Student: The target is a thioesterase domain-containing protein from unclassified Veillonella.

Target sequence: MEHRTLLEYFQEHTSSHPFEVLHHVTLKNMSPGHVELDFHSEEQLHSNPRGDVYGGVHLSLSDYLMGLACITLGKQVTTAQINGNFVKSLPKNARIRGVSNVEHKGQSTMVTSCRLYNDMGELVYMGSGTFMVLDDLVLPELPWSLLDEE

Starting minibinder: SDDPADEYDMNGLIAAIREALQQDLLPKYRAKLEALLETAERTPPDQPMAAMVLRFIYRAILERNRKAQAAS

Tutor: Every structure and binding effect discussed here is a computer prediction, with nothing measured.

Student: Suppose the binder gets P45K+F56T. What happens to binding?

Tutor: Predicted binding decreases. P45 is in a loop with no lasting target contact, while F56, in helix 4, rests against the target's N29, M30 and W144. The variant cannot be placed reliably on the target. Trading a large nonpolar ring for a small polar side chain is the likelier cause, though the two mutations are not separated. The starting design remains the running best.

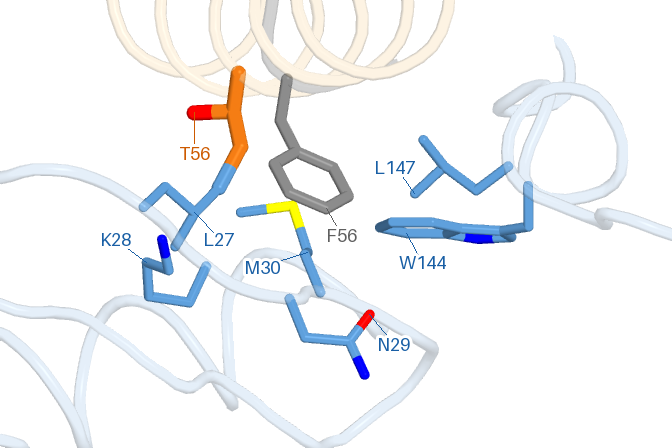
F56T near the target's N29, M30 and W144, with the old side chain gray, the new one orange and target residues blue. The close-ups each come from a single predicted structure, whose polar contacts are dashed; only those that persist from model to model count as bonds in the text.

Student: Give a verdict on T39F+F56Q: tighter, looser or the same?

Tutor: Looser, by prediction. T39, in helix 3, touches the target's P143, and F56 again gives way to a polar residue. No dependable binding arrangement emerges. Glutamine may suit the nonpolar M30 and W144 poorly, but this pair cannot tell us what either mutation does alone.

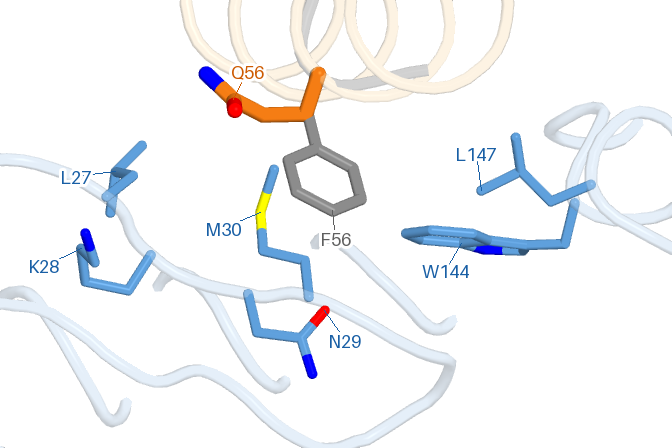
F56Q, overlaid on the earlier pose, near the target's N29, M30 and W144.

Student: Does the V53D variant hold on to the target more tightly?

Tutor: Seemingly not; its predicted grip loosens greatly. V53, in helix 4, nestles against the target's L142 and W144, and with aspartate the binder has no clear position. Burying a charge among these hydrocarbon surfaces probably strips away its water without offering a partner in return.

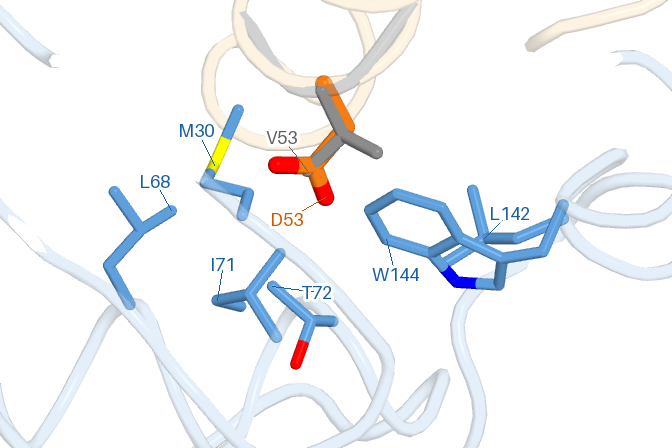
V53D, overlaid on the earlier pose, near the target's L142 and W144.

Student: What happens to binding with F56D?

Tutor: It is predicted to fall sharply, and no trustworthy complex forms in the model. This time position 56 changes alone. Aspartate is short and charged, so I infer that the target's M30 and W144 need the nonpolar cover that phenylalanine provides.

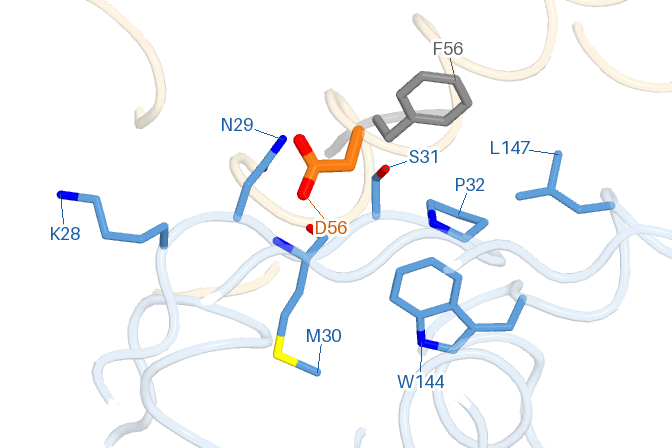
F56D near the target's N29, M30 and W144.

Student: Your verdict on P4T+D46R+V53F+F56I?

Tutor: Looser, in the model. P4, in helix 1, touches the target's H23, while the loop residue D46 has no regular partner. Positions 53 and 56 stay hydrophobic but change shape, one growing a ring and the other branching close to the backbone. The binder's placement becomes uncertain. Poor fit around the target's W144 is plausible, but any of the four could contribute.

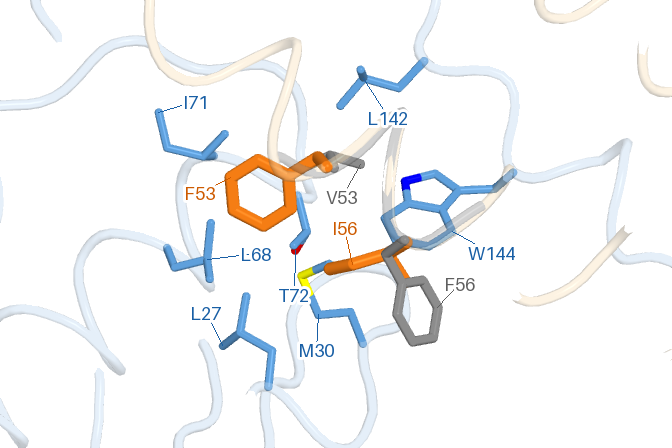
V53F and F56I, overlaid on the earlier pose, near the target's M30, L142 and W144.

Student: Does V53Y hold on more tightly?

Tutor: Seemingly not; the computed grip is far weaker. Valine's contacts with the target's L142 and W144 give way to no settled arrangement. Tyrosine may be too bulky here, and its hydroxyl would need a hydrogen-bond partner in largely nonpolar surroundings.

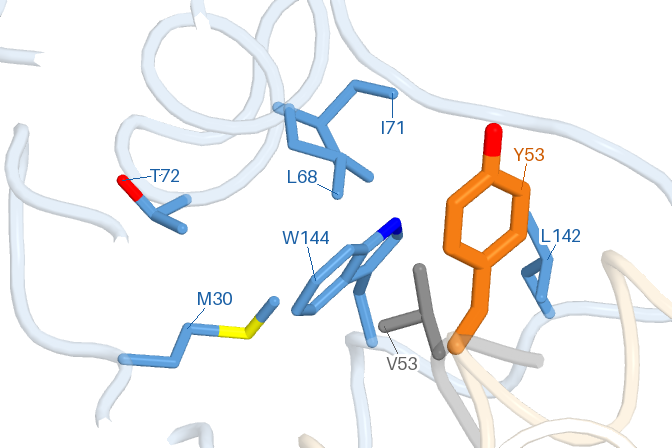
V53Y near the target's I71, L142 and W144.

Student: Say we introduce R64S. What happens?

Tutor: Expected binding decreases. The binder's R64, in helix 4, lies along the target's L147 and hydrogen-bonds to its backbone. Serine is probably too short to do either, and the variant has no reliable docking position.

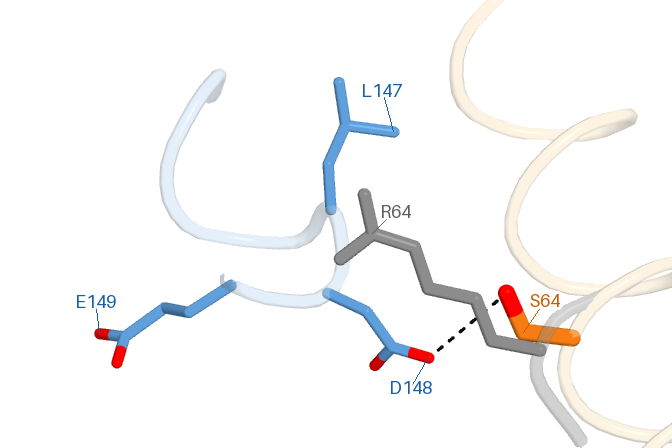
R64S near the target's L147, D148 and E149.

Student: Tighter, looser or the same for K32E?

Tutor: Much looser, as predicted. K32, in helix 3, leans on the target's L146 and hydrogen-bonds to its backbone. With glutamate, the model finds no convincing complex. A carboxylate cannot donate that bond, and it may be repelled by the target's acidic tail of D148, E149 and E150.

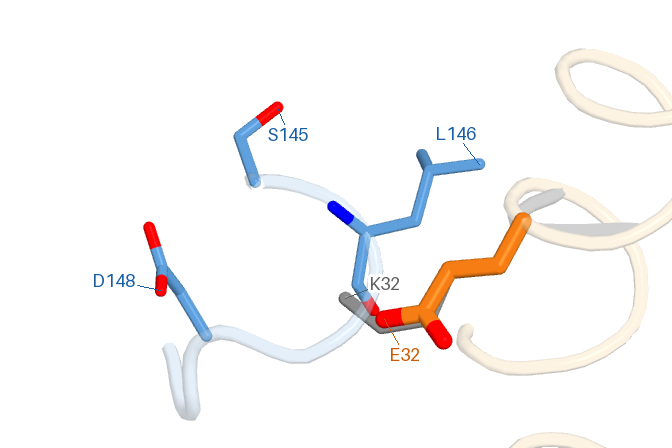
K32E, overlaid on the earlier pose, near the target's S145, L146 and D148.

Student: Does Q47Y grip the target more tightly?

Tutor: Seemingly not; its modelled grip loosens a great deal. Q47 is a binder loop residue touching the target's L137, and the variant's position is left unresolved. A rigid ring may be hard to accommodate, but that contact does not explain so large a drop.

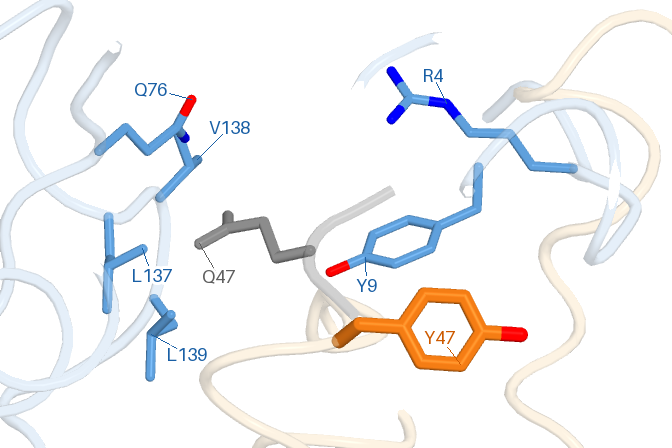
Q47Y, overlaid on the earlier pose, near the target's L137, V138 and L139.

Student: What happens to binding with V53F alone?

Tutor: Predicted binding decreases, though less than with tyrosine or aspartate. Again the binder cannot be positioned with any certainty. Phenylalanine is as nonpolar as one could ask, so the space beside the target's L142 and W144 appears to restrict size or shape too. The running best is still the starting design.

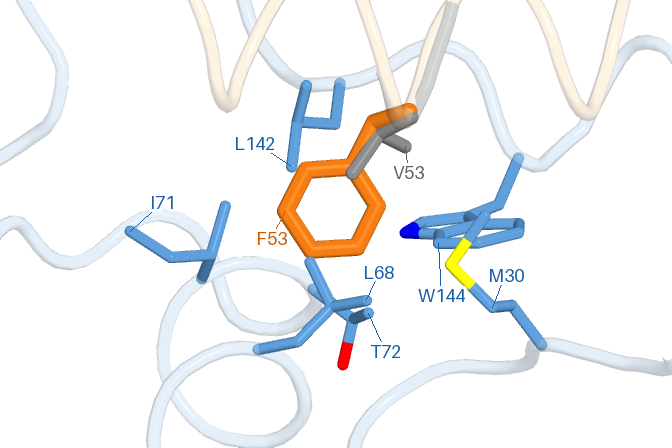
V53F, overlaid on the earlier pose, near the target's I71, L142 and W144.

Student: And the verdict on D2E+T39F?

Tutor: Tighter, by prediction, and it becomes the running best. Where threonine reaches only the target's P143, F39 spreads across V138, E141, L142 and P143. The binder's T43 also meets the target's V138, while its I61 loses touch with L146. Position 2 has no lasting contact before or after, so the ring covering this target loop is the likely source of the gain, although it is not tested alone. That also points to F56Q as the trouble in the earlier pairing.

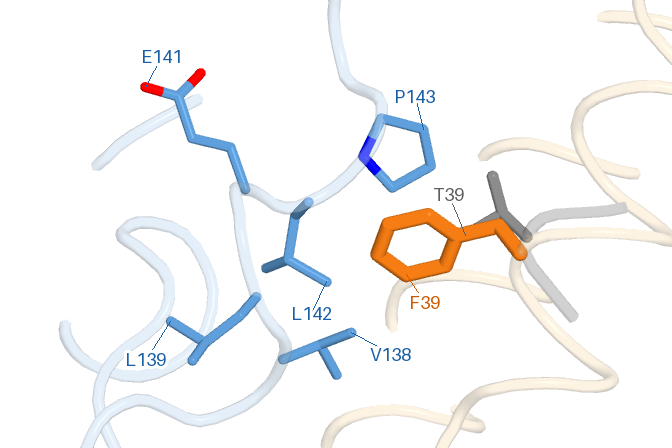
T39F near the target's V138, E141, L142 and P143.

Student: On that background, does D3S+P45A+A50T+A60I hold on more tightly?

Tutor: Seemingly yes; predicted binding improves, and all four mutations join the running best. In helix 4, A60 touches only the target's L147, whereas I60 also reaches L27 and N29, linking the target's short end helix to a strand. Position 50 shifts from the target's L137 to P140, and positions 3 and 45 stay free of regular contacts. There are losses too: the binder's F39 and T43 leave the target's V138, and its Q47 loses a hydrogen bond to the backbone of L137. Isoleucine filling spare room is an attractive explanation, but the credit belongs to the group.

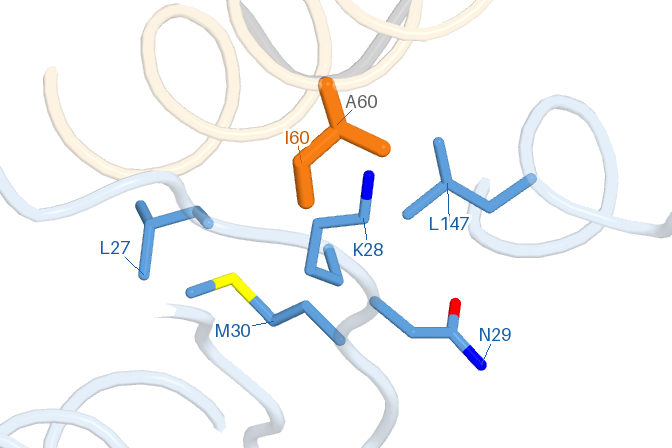
A60I, with the old binder overlaid on the new pose, near the target's L27, N29 and L147.

Student: Suppose we add I57R. What happens to binding?

Tutor: It drops steeply in the prediction. I57, in helix 4, fits against the target's P143, W144 and L147, and with arginine no credible complex appears. A long, charged side chain probably cannot settle into this nonpolar patch.

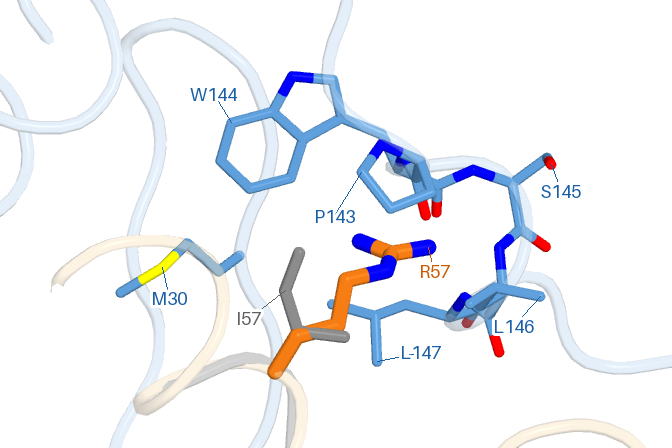
I57R, overlaid on the earlier pose, near the target's P143, W144 and L147.

Student: What is the verdict on Y8E+K32W+I57V+R59P?

Tutor: Far looser, in the model, with no well-defined placement. In the running best, K32 hydrogen-bonds to the backbone of the target's L146 and D148, which tryptophan is unlikely to reproduce. Valine would offer less surface than I57 to the target's P143, W144 and L147. The binder's Y8 and R59 have no persistent target contacts at this stage, but proline at 59 could disrupt helix 4. The blame cannot be assigned to any one of them.

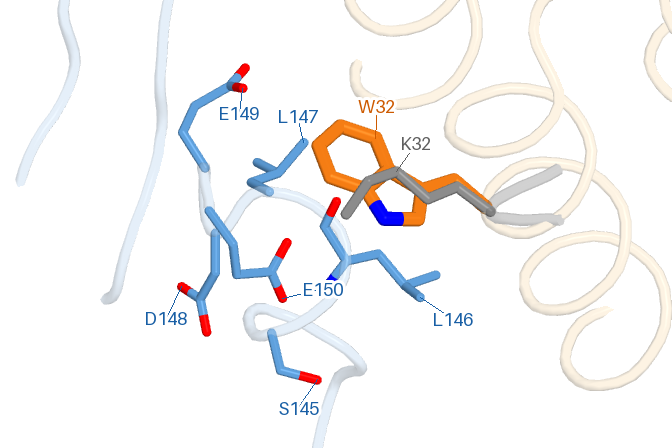
K32W, overlaid on the earlier pose, near the target's L146, L147 and D148.

Student: Does P4S+K28E hold on more tightly?

Tutor: Seemingly not; its predicted grip stays similar, and the running best is unchanged. Position 4 makes no regular contact with either side chain. The binder's K28, in helix 3, forms a salt bridge with the target's E149, and glutamate gives it up. That bridge appears to add little, perhaps because water competes well for charges at the edge of an interface.

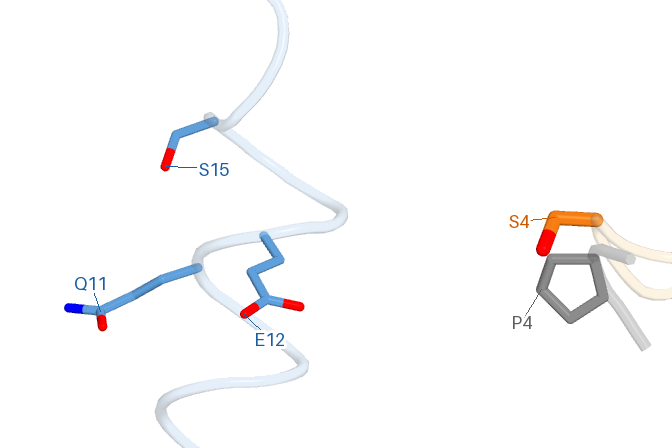
P4S near the target's Q11, E12 and S15.

Student: What happens to binding if we introduce F56L?

Tutor: Predicted binding increases, making this the running best. By now F56 lies against the target's L27, M30 and L68. Leucine keeps those partners, and the binder's I60 gains a contact with the target's M30. I infer that the site wants a nonpolar side chain but need not have a ring, and that leucine lets its neighbor settle closer. Isoleucine at 56 appears only in a weaker variant with other mutations, so the two cannot be compared cleanly.

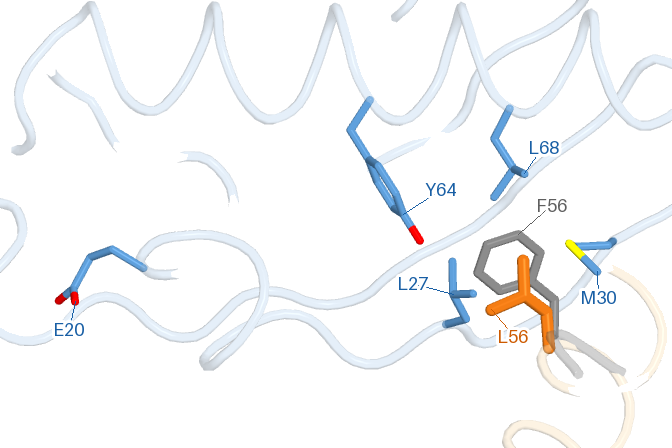
F56L near the target's L27, M30 and L68.

Student: Tighter, looser or the same with V53I?

Tutor: Tighter, by prediction, so it joins the running best. I53 keeps valine's contacts with the target's L142 and W144 and adds I71 and L139. One extra carbon seems to fill the available room, without the bulk of phenylalanine or tyrosine or the charge of aspartate.

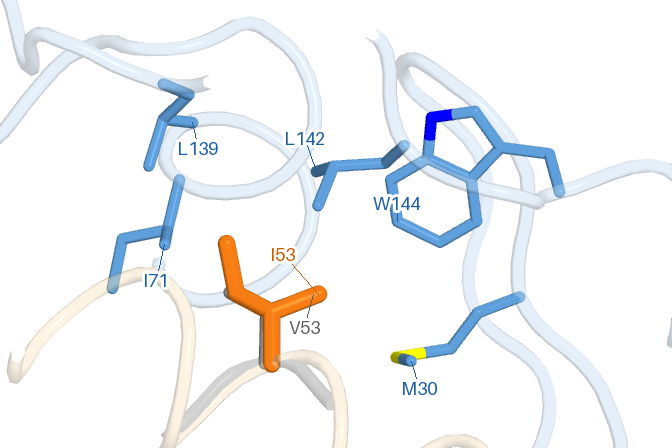
V53I near the target's I71, L139, L142 and W144.

Student: Which design comes out best overall?

Tutor: The one carrying D2E+D3S+T39F+P45A+A50T+V53I+F56L+A60I. It is predicted to bind far better than the starting design, and its interface is modelled with confidence.

Final sequence: SESPADEYDMNGLIAAIREALQQDLLPKYRAKLEALLEFAERTPADQPMTAMILRLIYRIILERNRKAQAAS

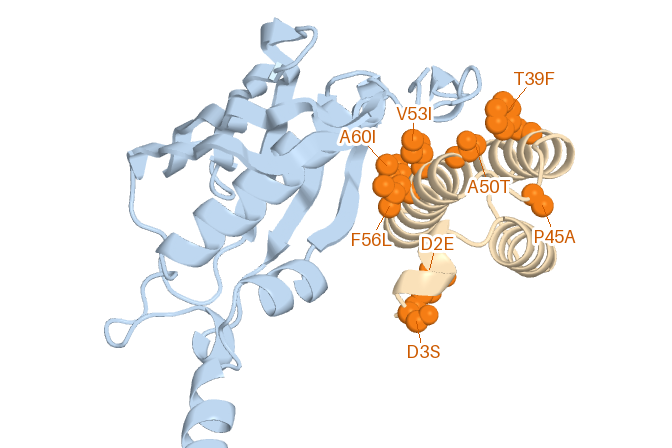
The final complex, with the target pale blue, the binder pale orange and side chains that differ from the start as orange spheres.

Student: So what does this target want from a binder?

Tutor: The predictions favor a well-fitted hydrophobic face on helix 4. Isoleucine at 53 meets the target's I71, L139, L142 and W144, and leucine at 56 covers L27, M30 and L68. Isoleucine at 57 sits against P143, W144 and L147, while isoleucine at 60 spans the L27 to M30 strand and L147. From helix 3, the favored designs lay phenylalanine at 39 over the target's P140 to P143 loop.

At the rim, the predictions favor long, positive hydrogen-bond donors. The binder's K32 bonds to the backbone of the target's L146 and D148. Its R64 bonds to the target's N29 and the backbone of K28 and L147, and forms a salt bridge with E149. The binder's own K28 seems more dispensable.

They argue against charge at 53, 56 or 57, aromatic rings at 53, glutamate at 32, serine at 64 and tyrosine at 47. Polar residues at 56 and proline within helix 4 also look unfavorable, though that evidence comes from combined mutations.